Substitutions in a nanobody against a DUF3870 domain-containing protein

The target was a DUF3870 domain-containing protein from unclassified Candidatus Frackibacter.

Target sequence: MKRTIFFTSYAKLPSNTTANNLYDVLACVVEVEKETGVIVDADCTLATELSRDFVKRLLKGYNLLNDFPEVINEIEERYCGNADKALITAVKKISAQYQSYISN

Starting nanobody, numbered sequentially: QVQLVESGGGLAKPGGSLRLSCVATGTVLMIAERGWYRQAPGKDRELVAEIDGGGVTTYADSVKGRFTISRDDAKNAVYLQMSDLKSEDTAVYYCNIDELIYIGSPFRLIEYWGQGTRVTVSS

Co-folded model of the target and the binder:
């Protein structure tokens, strides 16, 4: 098995509190094959197991460098929850982290 | 209570440079991100640059190659070096820190914002 690296990102969820500047957060994590950028595993802090498993299936196998627009399109088309924009933001941040990692 | 104080704004000519500084007072335990946003009159606030806890930077396309975000953890500071300034960079610039906190849930954020510093680029 090739070496993998682990990335974590956070995105703000739509607030349902009246407290100023306090947000619930979607956390997303991916395990990525170091040399290829292929997602080998993923998880997130969505409330239900079905939602977490769906996101895992959606992301697994994509290449963070080559397939990034396709991943965003898949989320937009297939994830119809109110966390869809947060999930997109979290995945964009993970892609930026991987790109920074391989440039060092 | 955390307060963010921006400085370094002012008047610049096209092609010029400015350095913005933002210093946080108080204790921030877990910083998810530090950033600079800007708002021109009549427009929405937009991200300019951000730097996360691991030092990963992200820039708006309109400023890539001209602006550099950096931080100094010892001084509780974040900086924006602006070079090759253009008239479209005219805006109020806001410092932001997102603190990740655990209050009964490990995944909440508090946004802290400065009051803004004005940057004007004109010939």
């Amino acid at each position: 098995m090739k070496r993998t690296i682990f990335f974590t990102s956070y995105a703000k969820l739509p607030s349902n509190t009246t407290a100023n500047n306090l947000y619930d957060v979607l956390a997303c994590v991916v395990e990525v094959e170091k040399e290829t950028g292929v997602i080998v595993d993923a998880d997130c802090t969505l409330a239900t197991e079905l939602s977490r498993d769906f996101v895992k299936r959606l992301l697994k196998g994509y290449n963070l460098l080559n397939d990034f627009p396709e991943v965003i399109n898949e989320i937009e088309e297939r994830y119809c929850g109110n966390a869809d924009k947060a999930l997109i933001t979290a995945v964009k941040k993970i892609s930026a982290q991987y790109q920074s990692y391989i440039s060092n | 209570q955390v307060q963010l104080v921006e400085s370094g704004g002012g008047l610049a000519k096209p092609g010029g440079s400015l350095r913005l500084s933002c210093v946080a007072t108080g204790t921030v335990l877990m910083i998810a991100e530090r950033g600079w946003y800007r708002q021109a009159p009549g427009k929405d606030r937009e991200l300019v640059a951000e730097i996360d806890g691991g030092g990963v930077t992200t820039y708006a396309d309109s400023v890539k190659g001209r602006f550099t975000i950096s931080r100094d953890d010892a001084k509780n500071a974040v900086y924006l070096q602006m070079s090759d300034l253009k008239s479209e960079d005219t805006a109020v610039y806001y410092c932001n820190i997102d603190e990740l906190i655990y209050i009964g849930s490990p995944f909440r954020l508090i946004e802290y914002w400065g009051q803004g510093t004005r940057v004007t680029v004109s010939s």

All structures and binding changes were computational predictions, and none was confirmed by measurement.

(1) The first mutant carried E to G at position 33, T to I at 58, L to S at 100 and R to K at 108. Originally, E33 paired with target K93, T58 grazed target A96, L100 contacted target Y10, and R108 engaged target L22 and D24. With these substitutions, predicted binding stayed about level, and the starting design remained the current lead. G33 and S100 made no stable contact, while K108 retained both partners. Packing of I58 against target K93 and A96, and a salt bridge from binder E50 to that lysine, may have compensated.

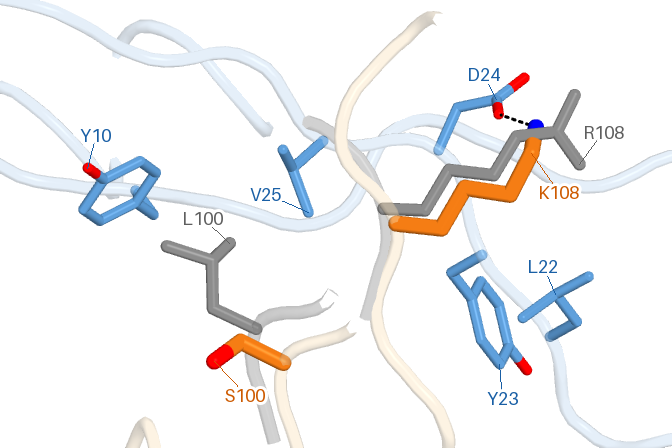
R to K at 108 and L to S at 100 near target Y10, L22 and D24, with old side chains gray, new ones orange and target residues blue. These views use one predicted model apiece and draw its polar contacts as dashes; the text follows the consensus of the predictions, so the two can differ.

(2) A to I at position 32, which had no stable contact, accompanied R to K at 108, which engaged target L22 and D24. The predicted binding change was an increase, and this mutant became the current lead. I32 packed against target Y10, while K108 kept the salt bridge. The larger hydrophobic side chain reaching the aromatic ring was the likelier contributor, although neither substitution was tested alone.

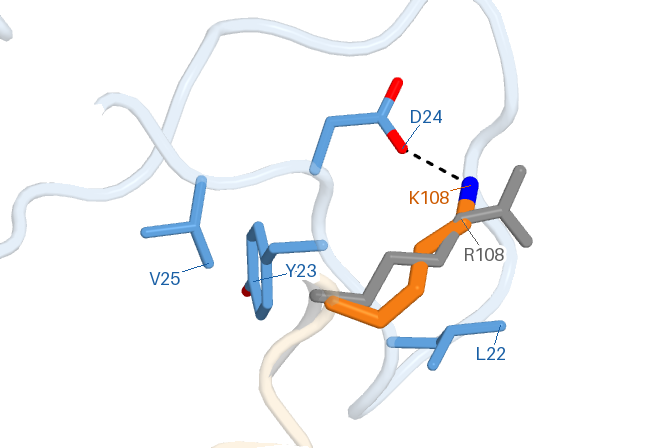
R to K at 108 near target L22 and D24.

(3) This mutant combined D to P at position 98, K to F at 108, L to S at 109 and I to L at 110. The old residues touched target K12 and the strand from L22 to V25, with L109 hydrogen-bonded to its backbone. With these introduced, predicted affinity fell sharply. No reliable pose emerged, but losing a charge pair and the leucine's packing was a plausible cause.

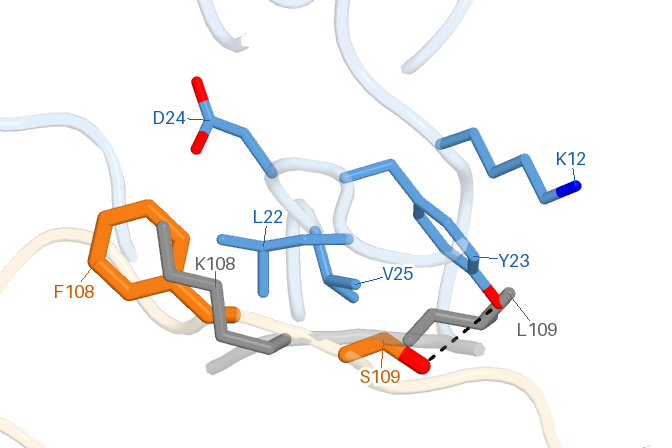
L to S at 109 and K to F at 108 near target K12, Y23, D24 and V25.

(4) V to A at position 56 shortened a residue resting on target A96 and S100, and I to L at 110 altered one against target L22. The predicted consequence was preserved binding, and the current lead was retained. A56 contacted target Q97, to which binder D52 now hydrogen-bonded, and L110 kept its partner. These contacts may have balanced packing lost at binder F107 and E111.

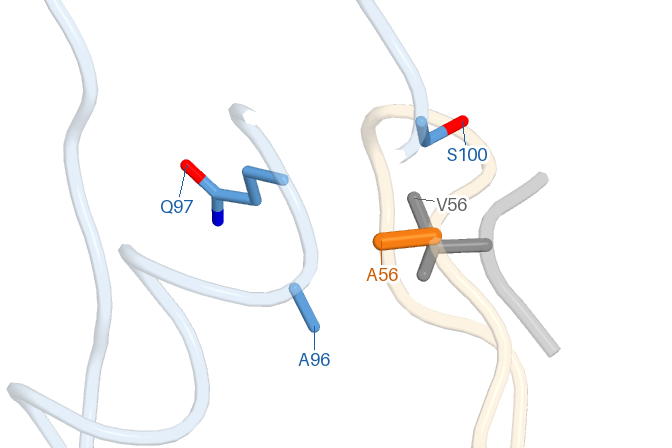
V to A at 56 near target A96, Q97 and S100.

(5) The substitutions were E to D at position 33, V to R at 56, D to A at 98 and L to W at 109. The first two sites touched the target helix at K93, A96 and S100, D98 grazed target K12, and L109 lay against target K12, Y23 and V25. When these were made, predicted binding went down. The complex could not be modelled confidently, though tryptophan may have been too bulky for the leucine's site.

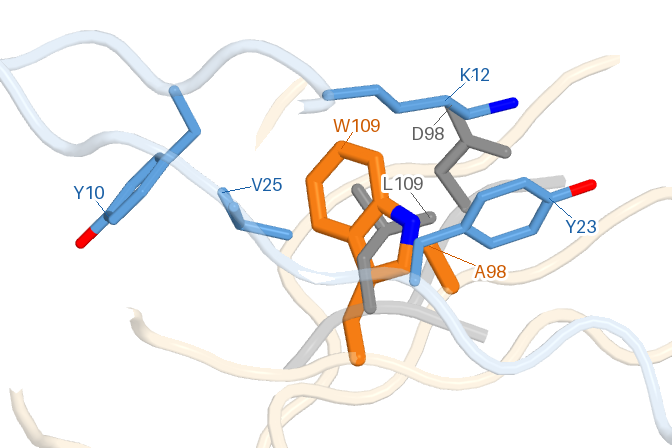
L to W at 109 and D to A at 98 near target K12, Y23 and V25.

(6) T to M at position 58, then without stable contact, was paired with L to I at 109, which touched target K12, Y23 and V25. The computed change in binding was an increase, making this the current lead. M58 reached target A96. I109 kept its backbone bond to target Y23 but not its packing there, and binder F107 lost contacts. Added helix packing may have outweighed these losses.

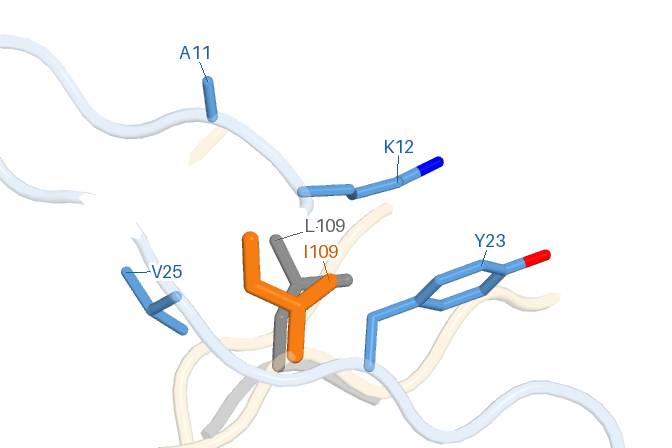
L to I at 109 near target K12, Y23 and V25.

(7) Next came D to V at position 52, I to P at 109 and E to N at 111. D52 grazed target Q97, while I109 and E111 bonded to the backbone of target Y23 and N21, and E111 also paired with target K12. With these in place, modelled affinity fell steeply, and no dependable pose was found. Proline lacks a backbone NH and asparagine lacks a charge, so both strand pairing and the salt bridge probably suffered.

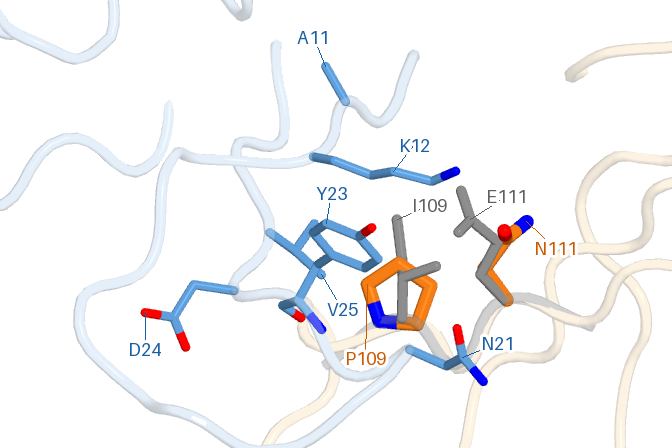
E to N at 111 and I to P at 109, overlaid on the earlier pose, near target K12, N21 and Y23.

(8) L to Y at position 100 replaced a contact with target Y10 and V25, and I to L at 103 replaced one with target L22. The predicted result was weakened binding. L103 kept its partner, but Y100 made no lasting contact. Since mutant 1 tolerated a disengaged serine here, a poor fit of the ring seemed likelier than lost packing alone.

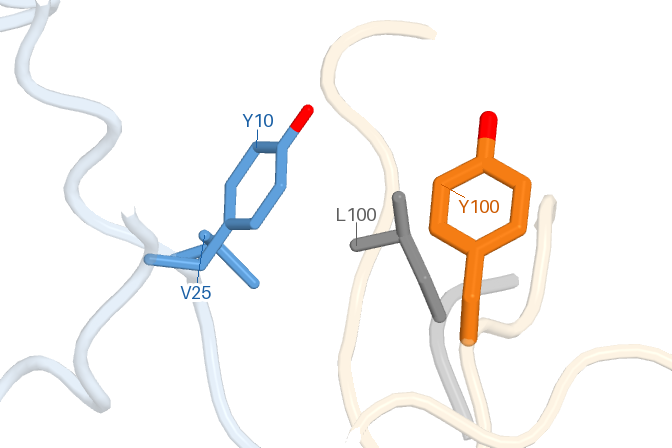
L to Y at 100 near target Y10 and V25.

(9) This mutant carried V to L at position 56, I to L at 101 and E to D at 111. V56 lay on the target helix, I101 brushed target L22, and E111 engaged target K12, N21 and Y23. Making these substitutions lowered predicted binding. D111 kept the salt bridge and backbone bond but lost its packing and its hydrogen bond to target Y23, suggesting that aspartate was too short. L56 also lost contact with target S100.

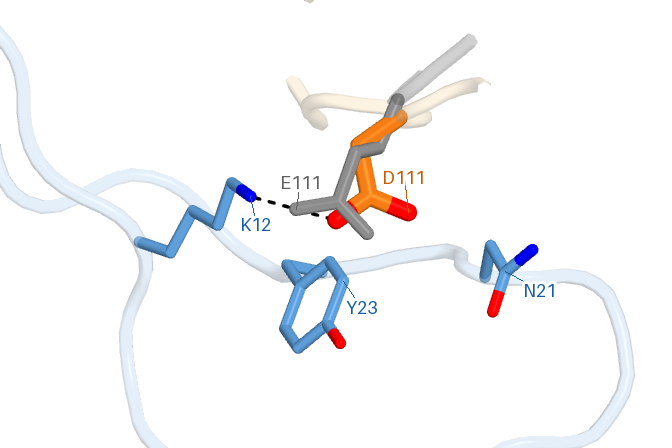
E to D at 111 near target K12, N21 and Y23.

(10) E to H at position 33, L to F at 100 and E to K at 111 were combined. The glutamates had paired with target K93 and K12, and the leucine had touched target Y10 and V25. The predicted binding change was a large decrease. The pose was uncertain, but repulsion between binder K111 and target K12 was a likely factor.

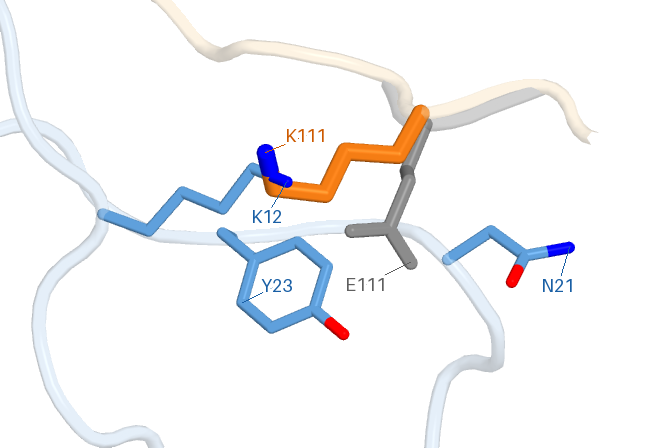
E to K at 111, overlaid on the earlier pose, near target K12, N21 and Y23.

(11) E to L at position 33 and D to E at 98 altered salt-bridge partners of target K93 and K12, respectively. With both introduced, predicted affinity held steady, and neither was carried forward. L33 only brushed its lysine, whereas E98 kept its bridge and added packing. The bridge from position 33 was apparently dispensable or compensated for.

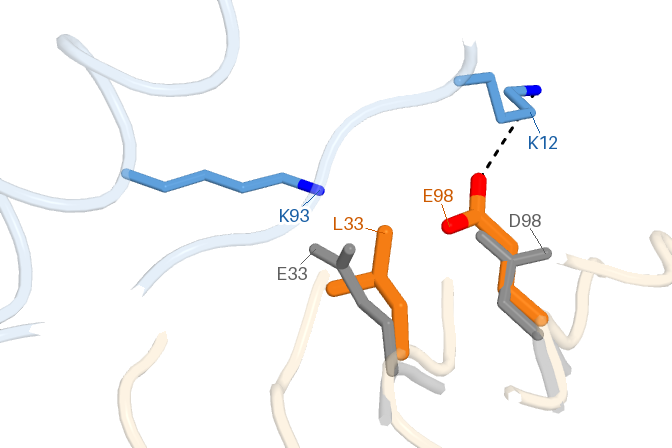
D to E at 98 and E to L at 33 near target K12 and K93.

(12) D to Q at position 98 neutralized a partner of target K12, and I to Y at 109 enlarged a residue against target K12 and V25. The computed consequence was greatly weakened binding, with no trustworthy pose. Crowding at 109 was consistent with mutant 5, although both mutants also lost the charge at 98.

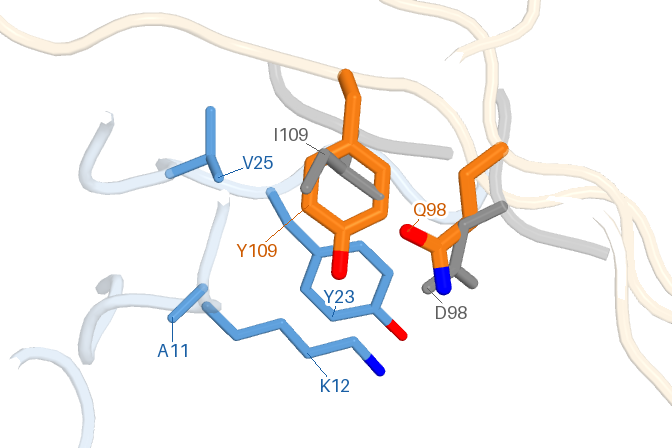
I to Y at 109 and D to Q at 98 near target K12, Y23 and V25.

(13) I to V at position 32 trimmed a residue touching target Y10, and E to Q at 111 neutralized one paired with target K12. When both were made, predicted binding declined. V32 disengaged, and Q111 kept its backbone bond to target N21 but formed no salt bridge. Either loss could have contributed, as could reduced packing at binder L100 and K108.

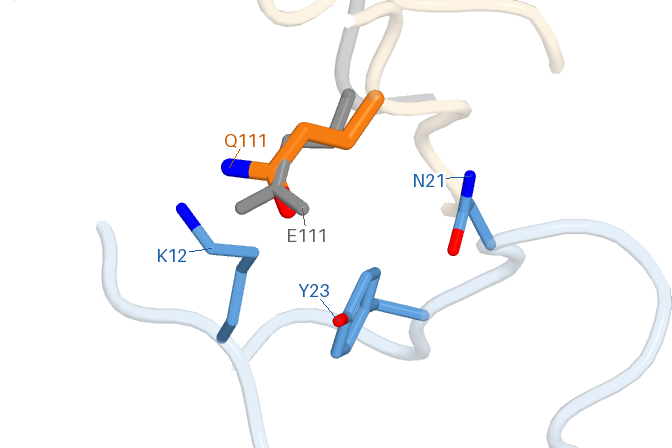
E to Q at 111 near target K12, N21 and Y23.

(14) E to D at position 33, a partner of target K93, accompanied I to R at 110, which rested on target L22. The modelled binding change was a decrease. D33 kept its bridge, and R110 hydrogen-bonded to the backbone of target N20. Binder L100 and K108 lost their packing, which may have outweighed gains elsewhere.

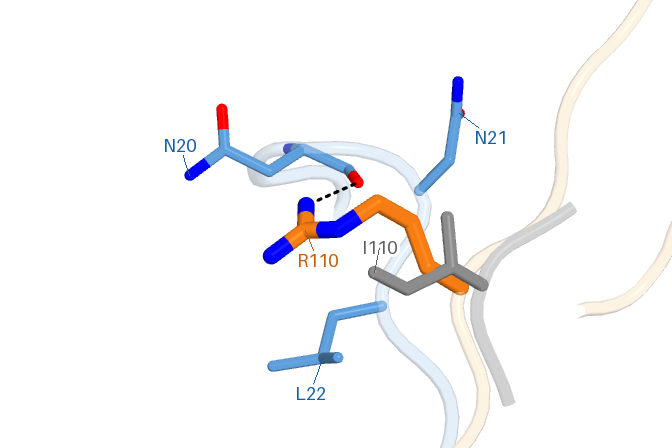
I to R at 110 near target N20, N21 and L22.

(15) D to A at position 98 and L to I at 100 changed a partner of target K12 and a contact with target Y10 and V25. With this pair introduced, predicted affinity fell. The binder adopted a different pose, with A98 against target Y10 and I100 grazing target T8 and V29. The lost charge or the altered branching may have prompted the shift.

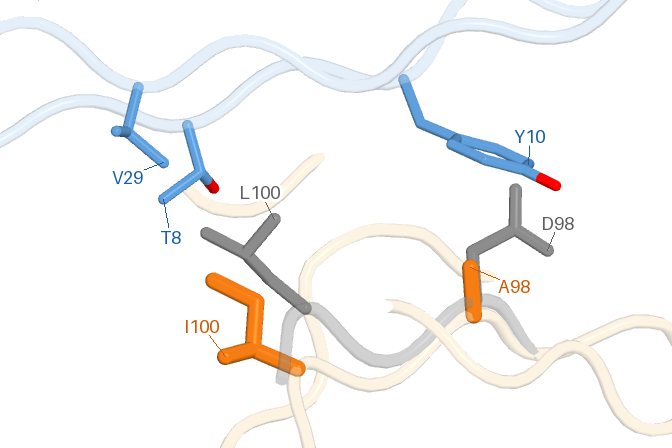
L to I at 100 and D to A at 98 near target T8, Y10 and V29, with the old binder overlaid on the new pose.

(16) The substitutions were D to L at position 52, D to E at 98 and F to P at 107. D52 brushed target Q97, D98 paired with target K12, and F107 grazed target D24 and V25. The predicted consequence was strengthened binding, and this mutant became the current lead. L52 packed against target K93, binder M58 gained target K92 and K93, and E98 added packing to its bridge, while P107 made little contact. Fuller helix coverage was a plausible explanation, though it was not isolated.

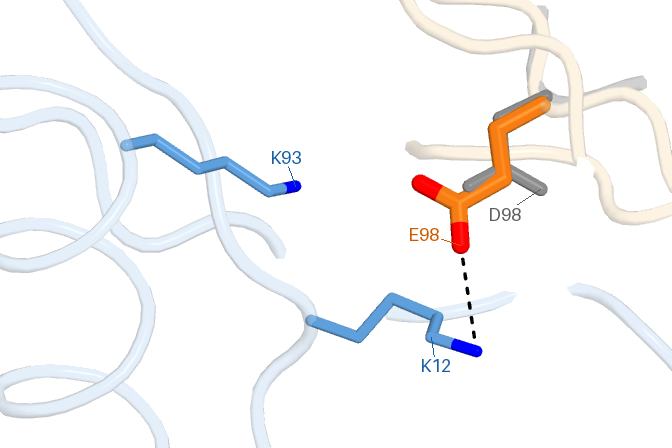
D to E at 98, shown with target K12 and K93.

(17) This mutant combined M to R at position 30, V to A at 56, E to D at 99 and I to R at 110. M30 and E99 had no stable contacts, V56 touched target A96, Q97 and S100, and I110 touched target L22. With these made, predicted binding went up, and the mutant became the current lead. A56 retained target Q97, and R110 engaged target N20 and N21. Binder I101, P106 and P107 gained strand contacts, while E98 lost its bridge. The contacts did not clearly explain the gain, as R30 and D99 remained unengaged and A56 and R110 had appeared in unimproved mutants.

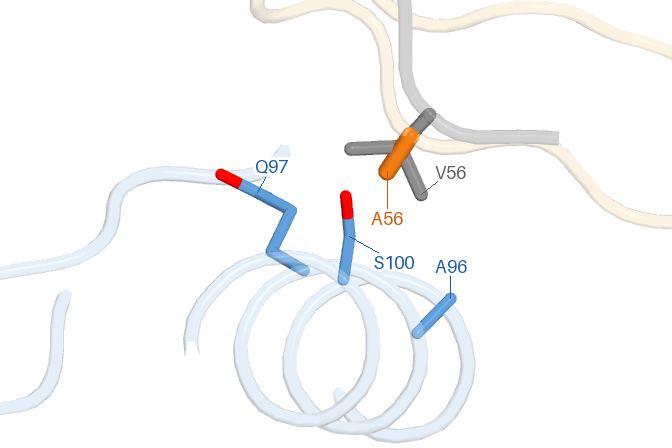
V to A at 56 near target A96, Q97 and S100.

Mutant 17 was the best design overall, with far better predicted binding than the start and an interface modelled with moderate confidence. It carried the substituted residues R30, I32, L52, A56, M58, E98, D99, P107, K108, I109 and R110.

Final sequence: QVQLVESGGGLAKPGGSLRLSCVATGTVLRIIERGWYRQAPGKDRELVAEILGGGATMYADSVKGRFTISRDDAKNAVYLQMSDLKSEDTAVYYCNIEDLIYIGSPPKIREYWGQGTRVTVSS

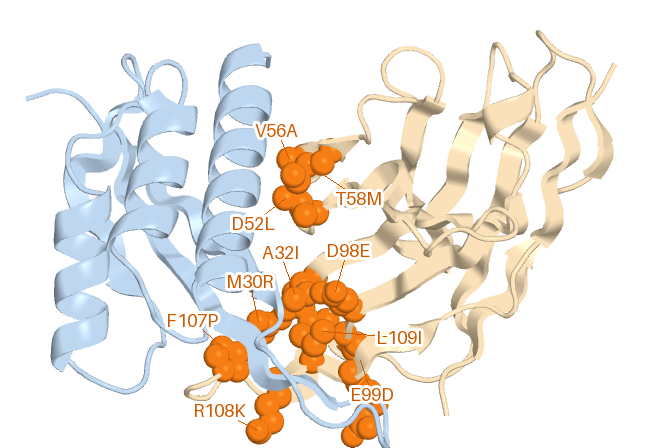
The final complex, with the target pale blue, the binder pale orange and side chains differing from the start as orange spheres.

Overall, the predictions favored a CDR3 whose backbone paired with target V25, Y23 and N21 through positions 107, 109 and 111. The preferred side chains were a basic residue at 108 facing target D24, leucine or isoleucine at 109, and glutamate at 111 facing target K12. They also favored I32 and L100 against target Y10, and hydrophobic residues at 52 and 58 against the helix around target K93. Positions 33, 56 and 110 were more permissive, depending on context. Because substitutions were always combined, individual effects remained inferences, but the predictions argued against aromatic residues, serine or proline at 109, replacing glutamate at 111, removing the acid at 98, and aromatic residues at 100.